# Tuning a nanobody against an ABC system protein

The target is the middle component of a three-component ABC system from Campylobacterales.

Target sequence: MNDTYNNIGISIVGFLSIIRFFDEIEYSKSLLINPILLHNKTVTYLKSRTTKPKGIEDLITSKIELFFDFNKRYYSFLELSINTIIIAQKMNFITLQNSKIIPIKEQIDKFDFSNESLGTRAINIIQASEKLSVLLKQENTDSLYFTLRIEI

Starting nanobody, numbered sequentially along the chain rather than by an antibody scheme: QVQLVETGGGLVQAGGSLRLSCAASGSLARIVAMGWFRQAPGKEREFVATIFWVGGDTYYADSVKGRFTISRDNGKNMVYLQMHSLKPEDTAIYYCAAAYRFDSVSPSEYRYWGQGTQVTVSS

All structures and effects described here are computed predictions, judged at the binding interface, rather than measurements.

## CDR2 and CDR3 near target Arg49

Step 1: What does Y59S do in CDR2?

Result: The predicted effect is negative. Binder Tyr59 rests against target Arg49, whereas serine cannot be placed with confidence. A broad ring probably suits the long arginine side chain better than a tiny polar group, and the starting sequence remains the working design.

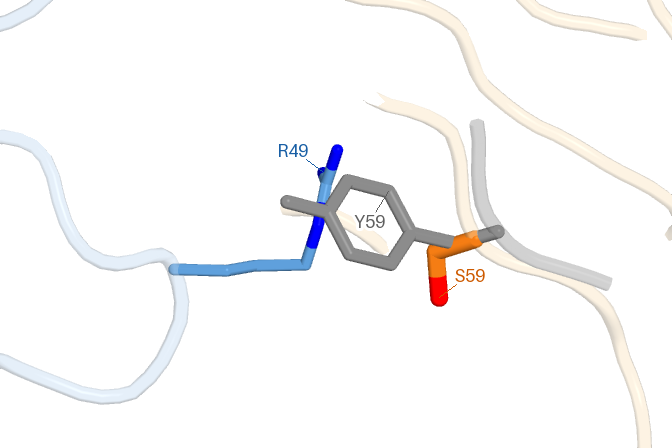
Y59S beside target Arg49, with the old side chain in gray, the new one in orange and target residues in blue. Only one of the repeated predictions is pictured each time, with dashes for its possible hydrogen bonds; the text counts only contacts that most of the models share.

Step 2: How does F102H fare in CDR3?

Result: It ranks better and enters the working design. Binder Phe102 touches target Ser48, Arg49 and Lys131 and makes a backbone hydrogen bond to Glu130; histidine keeps only the Lys131 contact. In the binder framework, Arg72 trades its hydrogen bond to target Ser114 for a salt bridge with Glu116. A more polar ring may suit these charged surroundings, but the contacts do not clearly explain the gain.

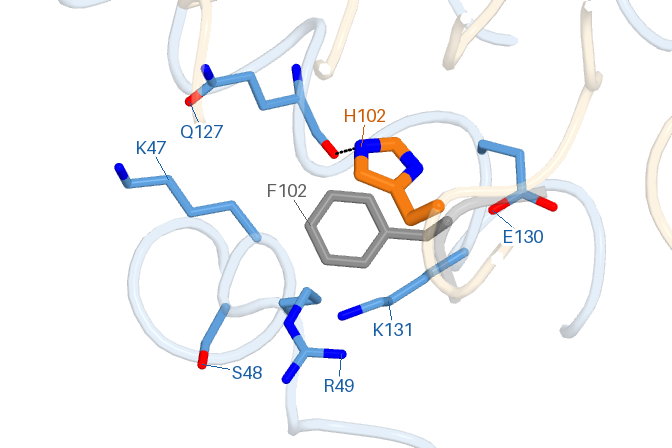
F102H with target Ser48, Arg49, Glu130 and Lys131.

Step 3: What about Y100F+H102I, both in CDR3?

Result: Computed binding goes down, so both mutations are dropped. Binder position 100 still grazes target Phe21 and Glu130, and position 102 still meets Lys131. Binder Ser27 gains a hydrogen bond to target Asp109, while the Arg72 salt bridge disappears. Removing polar groups near charged residues may be costly, though neither mutation can be blamed alone.

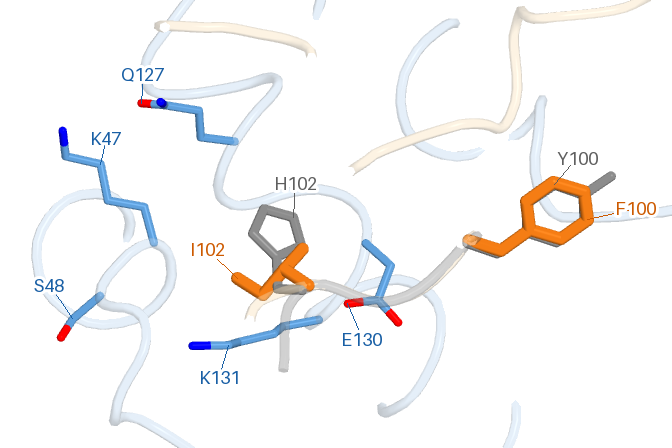
Y100F+H102I with target Lys47, Glu130 and Lys131.

## CDR1 against target Phe21 and Glu130

Step 4: What happens with V32L in CDR1?

Result: The design ranks lower, and valine stays. Binder Val32 contacts both Phe21 and Glu130 on the target, but leucine retains only Glu130. Binder Asp103 also loses its salt bridges to target Arg49 and Lys52, although Ser27 gains its bond to target Asp109. The longer side chain may fit less neatly and shift the neighboring loops.

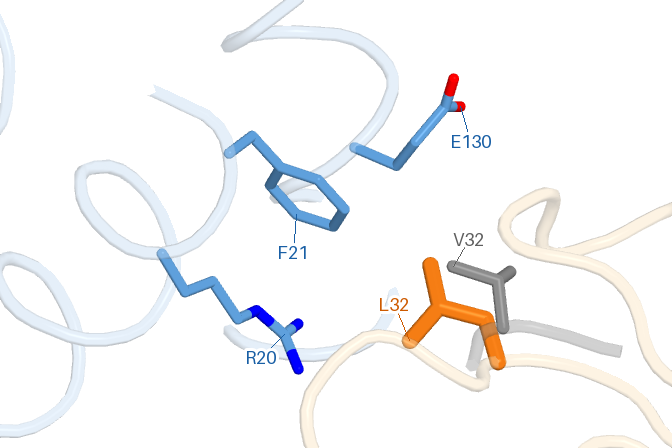
V32L with target Arg20, Phe21 and Glu130.

Step 5: Where does V32I+Y59Q, spanning CDR1 and CDR2, land?

Result: It ranks about the same and is not adopted. Isoleucine, branched like valine, keeps the contacts with target Phe21 and Glu130, while glutamine only brushes Arg49. Binder Asp57 adds a backbone hydrogen bond to that arginine, perhaps offsetting the missing ring, and binder Asp103 no longer packs against target Lys52.

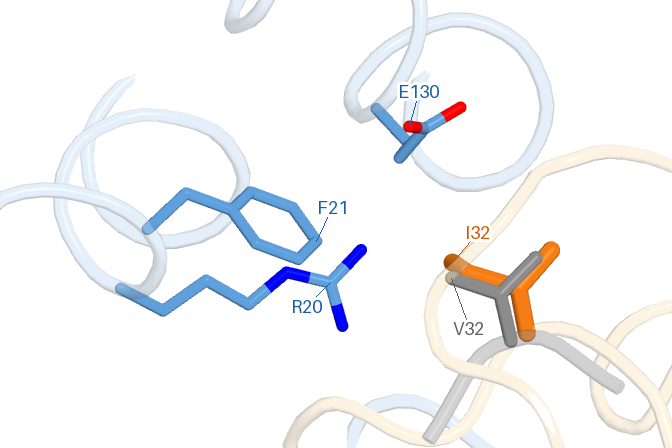
V32I with target Arg20, Phe21 and Glu130.

## Between target Arg49 and the Gln127 helix

Step 6: How does F52R in CDR2 compare?

Result: This mutation is expected to enhance affinity, and it is kept. In the working design, binder Phe52 has no stable target contact. Arginine lies against target Gln127, hydrogen bonds to the backbones of Lys47 and Gln127, and forms a salt bridge with Glu130. Its long reach and several hydrogen bond donors appear to outweigh the like charge of nearby target Lys131 and the loss of binder Asp103's contacts with target Lys52. Binder Arg72 switches back from target Glu116 to Ser114.

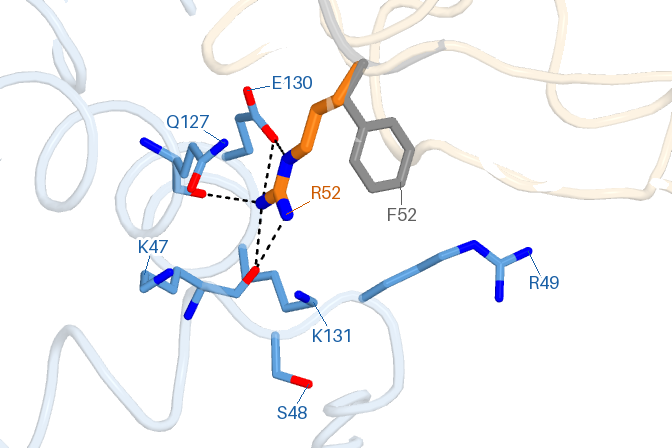
F52R with target Lys47, Gln127, Glu130 and Lys131.

Step 7: What comes of S104M in CDR3?

Result: Computed binding is essentially unchanged, so serine remains. Binder Ser104 has no consistent partner, while methionine reaches target Arg49. Binder Asp103 stops packing against the same arginine, so one contact may simply replace another.

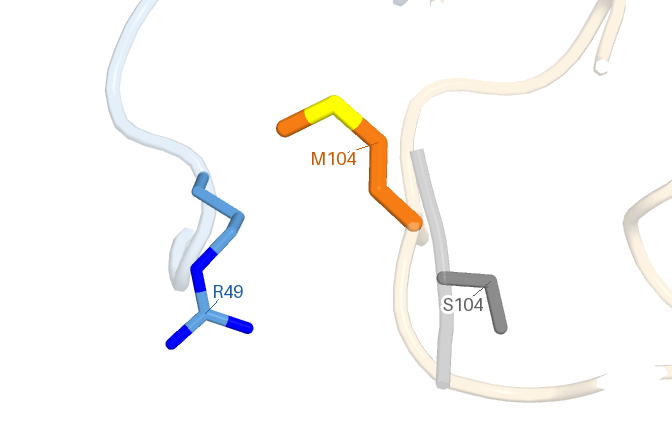
S104M beside target Arg49.

Step 8: How does CDR3 respond to Y100R+H102W?

Result: The pair ranks higher and joins the working design. By now binder His102 only skims target Val134, whereas tryptophan settles against Arg49. Binder Tyr100 had a marginal contact with target Phe21, and Arg100 has no lasting one. Binder Asp103 shifts its packing from target Arg49 to Lys52. A large aromatic ring against arginine is a plausible source of the gain, but neither mutation is tested alone.

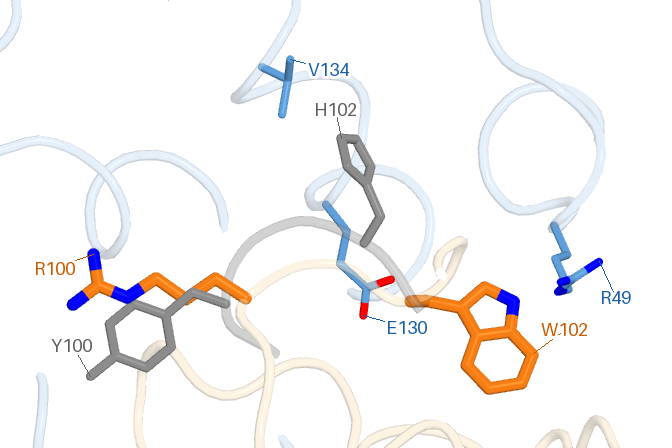
Y100R+H102W with target Arg49, Glu130 and Val134.

Step 9: What is the effect of R52H in CDR2?

Result: It is expected to reduce affinity, and binder Arg52 stays. Histidine still touches target Gln127 but loses both hydrogen bonds to the target backbone and the Glu130 salt bridge, presumably because it is shorter and mostly neutral. Binder Arg30 also loses a salt bridge to target Asp23. New contacts, including a hydrogen bond from binder Asn74 to target Glu116, do not appear to compensate.

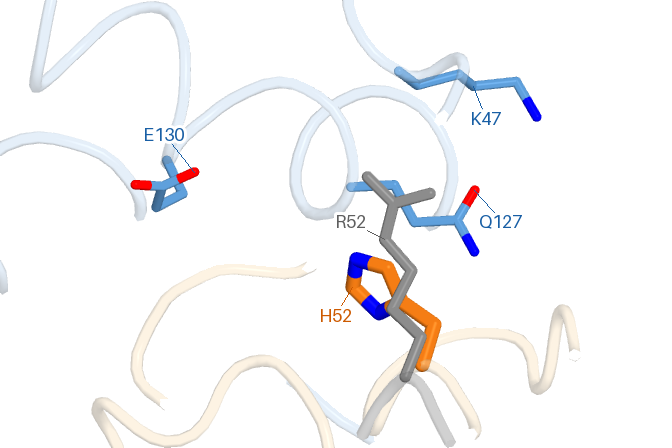
R52H with target Lys47, Gln127 and Glu130.

## CDR1 and its neighbors

Step 10: What does V32H+R52H do across CDR1 and CDR2?

Result: Computed binding goes down sharply, and the pair is discarded. Binder His52 again lacks arginine's polar bonds. Binder His32 keeps target Glu130 and hydrogen bonds to Arg20, but loses Phe21. The drop exceeds that for R52H alone, suggesting that a polar ring is a poor substitute for compact, nonpolar valine.

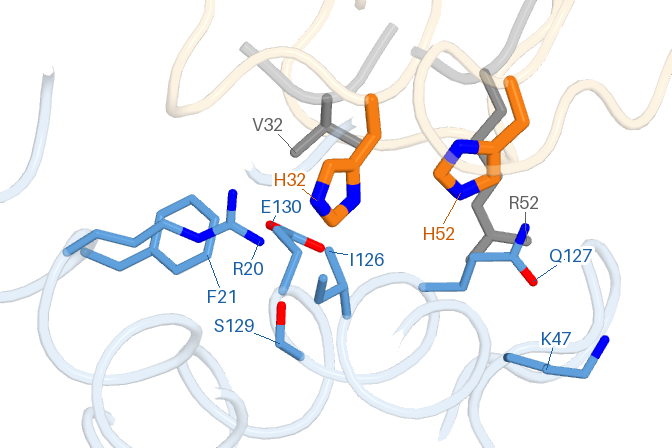
V32H+R52H with target Arg20, Phe21, Gln127 and Glu130.

Step 11: How does V32I fare by itself?

Result: It ranks worse, leaving Val32 in place. This time isoleucine keeps target Glu130 but loses Phe21. Two salt bridges also go, from binder Arg30 to target Asp23 and from binder Arg52 to target Glu130, despite some added CDR3 packing. Isoleucine was tolerated alongside Y59Q in step 5, before Arg52 and Trp102 arrived, so room for its extra carbon may depend on the surrounding residues.

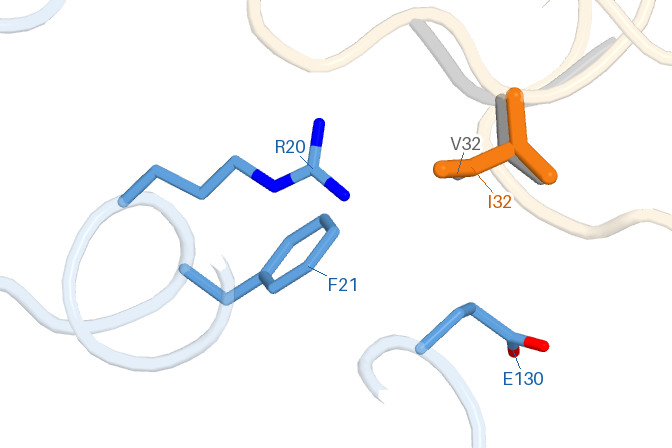
V32I near target Arg20, Phe21 and Glu130.

Step 12: And M34I, further along CDR1?

Result: The predicted effect is positive, and the working design takes Ile34. Neither side chain contacts the target consistently. Elsewhere, binder Ala29 now packs against target Phe113, and binder Asp57 hydrogen bonds to target Gln127. The benefit is probably indirect, perhaps through internal packing that positions the loops.

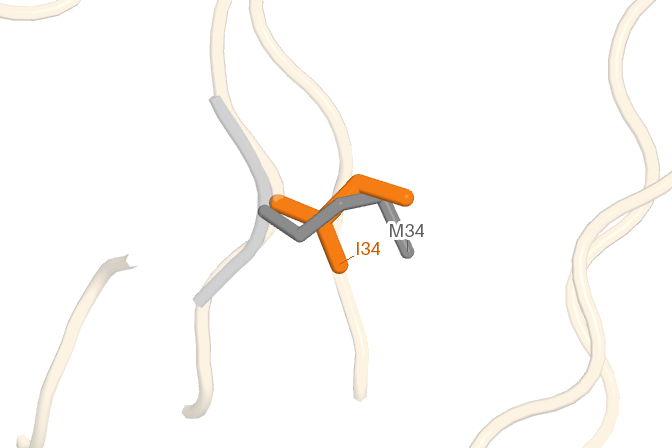
M34I, with no target residue close enough to be drawn.

## Around CDR3 and the tip of CDR2

Step 13: What follows from S104T in CDR3?

Result: The ranking holds about level, and the mutation is left out. Unlike serine, threonine just reaches target Arg49, and binder Trp102 gains a backbone hydrogen bond to that residue. As with methionine, added contact here brings no clear predicted benefit.

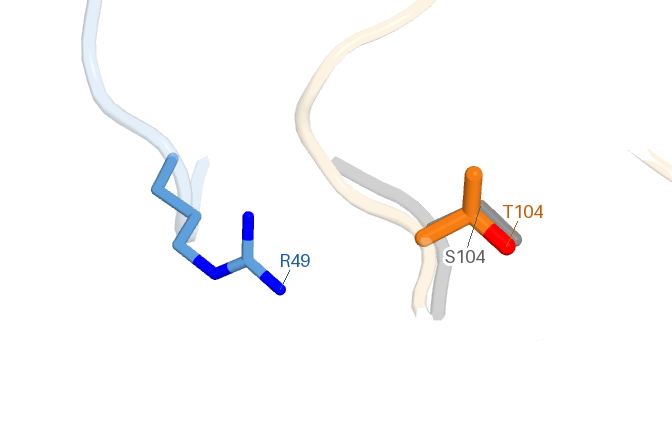
S104T beside target Arg49.

Step 14: How does G55S play out in CDR2?

Result: It ranks far lower, so glycine stays. Binder Gly55 lightly touches target Ile123 and Gln127, while serine packs against Gln127 and hydrogen bonds to it. However, neighboring binder Val54 loses its backbone hydrogen bond to Gln127 and its contact with target Ser114, and binder Ala29 leaves target Phe113. Glycine probably permits a turn or close approach that even a small side chain disrupts.

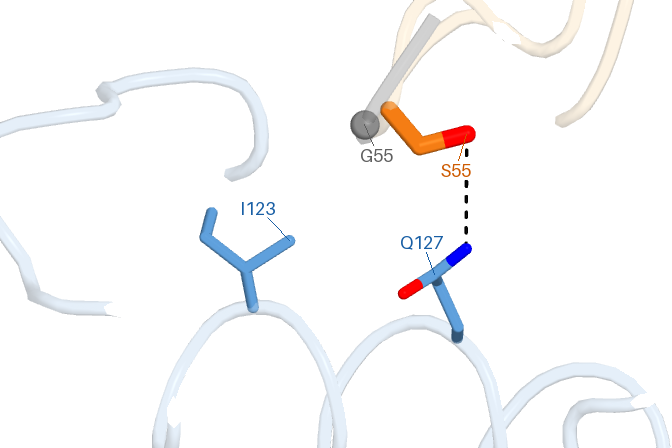
G55S with target Ile123 and Gln127.

Step 15: What does S104T+R111L do in CDR3?

Result: The predicted effect is roughly neutral, and neither mutation is carried forward. Binder Thr104 again grazes target Arg49, while position 111 has no regular target contact as either arginine or leucine.

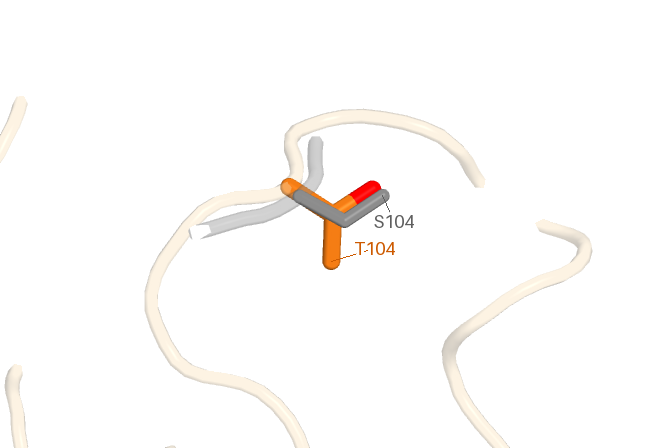
S104T, with no target residue near enough to be drawn.

## The whole interface

The best design carries M34I+F52R+Y100R+F102W. It ranks far better than the start, and its interface is predicted with confidence.

Final sequence: QVQLVETGGGLVQAGGSLRLSCAASGSLARIVAIGWFRQAPGKEREFVATIRWVGGDTYYADSVKGRFTISRDNGKNMVYLQMHSLKPEDTAIYYCAAARRWDSVSPSEYRYWGQGTQVTVSS

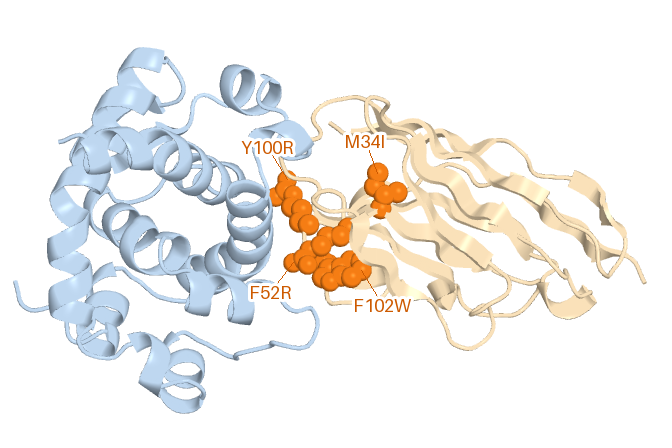
The final complex, with the target in pale blue, the binder in pale orange and side chains that differ from the start as orange spheres.

What does this target want from a binder? In CDR2, the predictions favor a long, positive arginine at position 52, reaching target Glu130 and the backbones of Lys47 and Gln127. Nonpolar binder Val54 sits against target Phe113, Ile123 and Ile126, with glycine preferred beside it at 55.

In CDR1, binder Ala29 and Arg30 hydrogen bond to target Arg20, and Arg30 pairs with Asp23. Compact valine is favored at binder position 32, against target Phe21, and isoleucine at 34 seems to help indirectly. The best design meets target Arg49 with two aromatic rings, binder Tyr59 and Trp102, the latter introduced together with Arg100.

The predictions argue against enlarging binder position 32, putting histidine at 52, or using serine at 55 or 59. The mutations tried at 104 and 111 make little computed difference.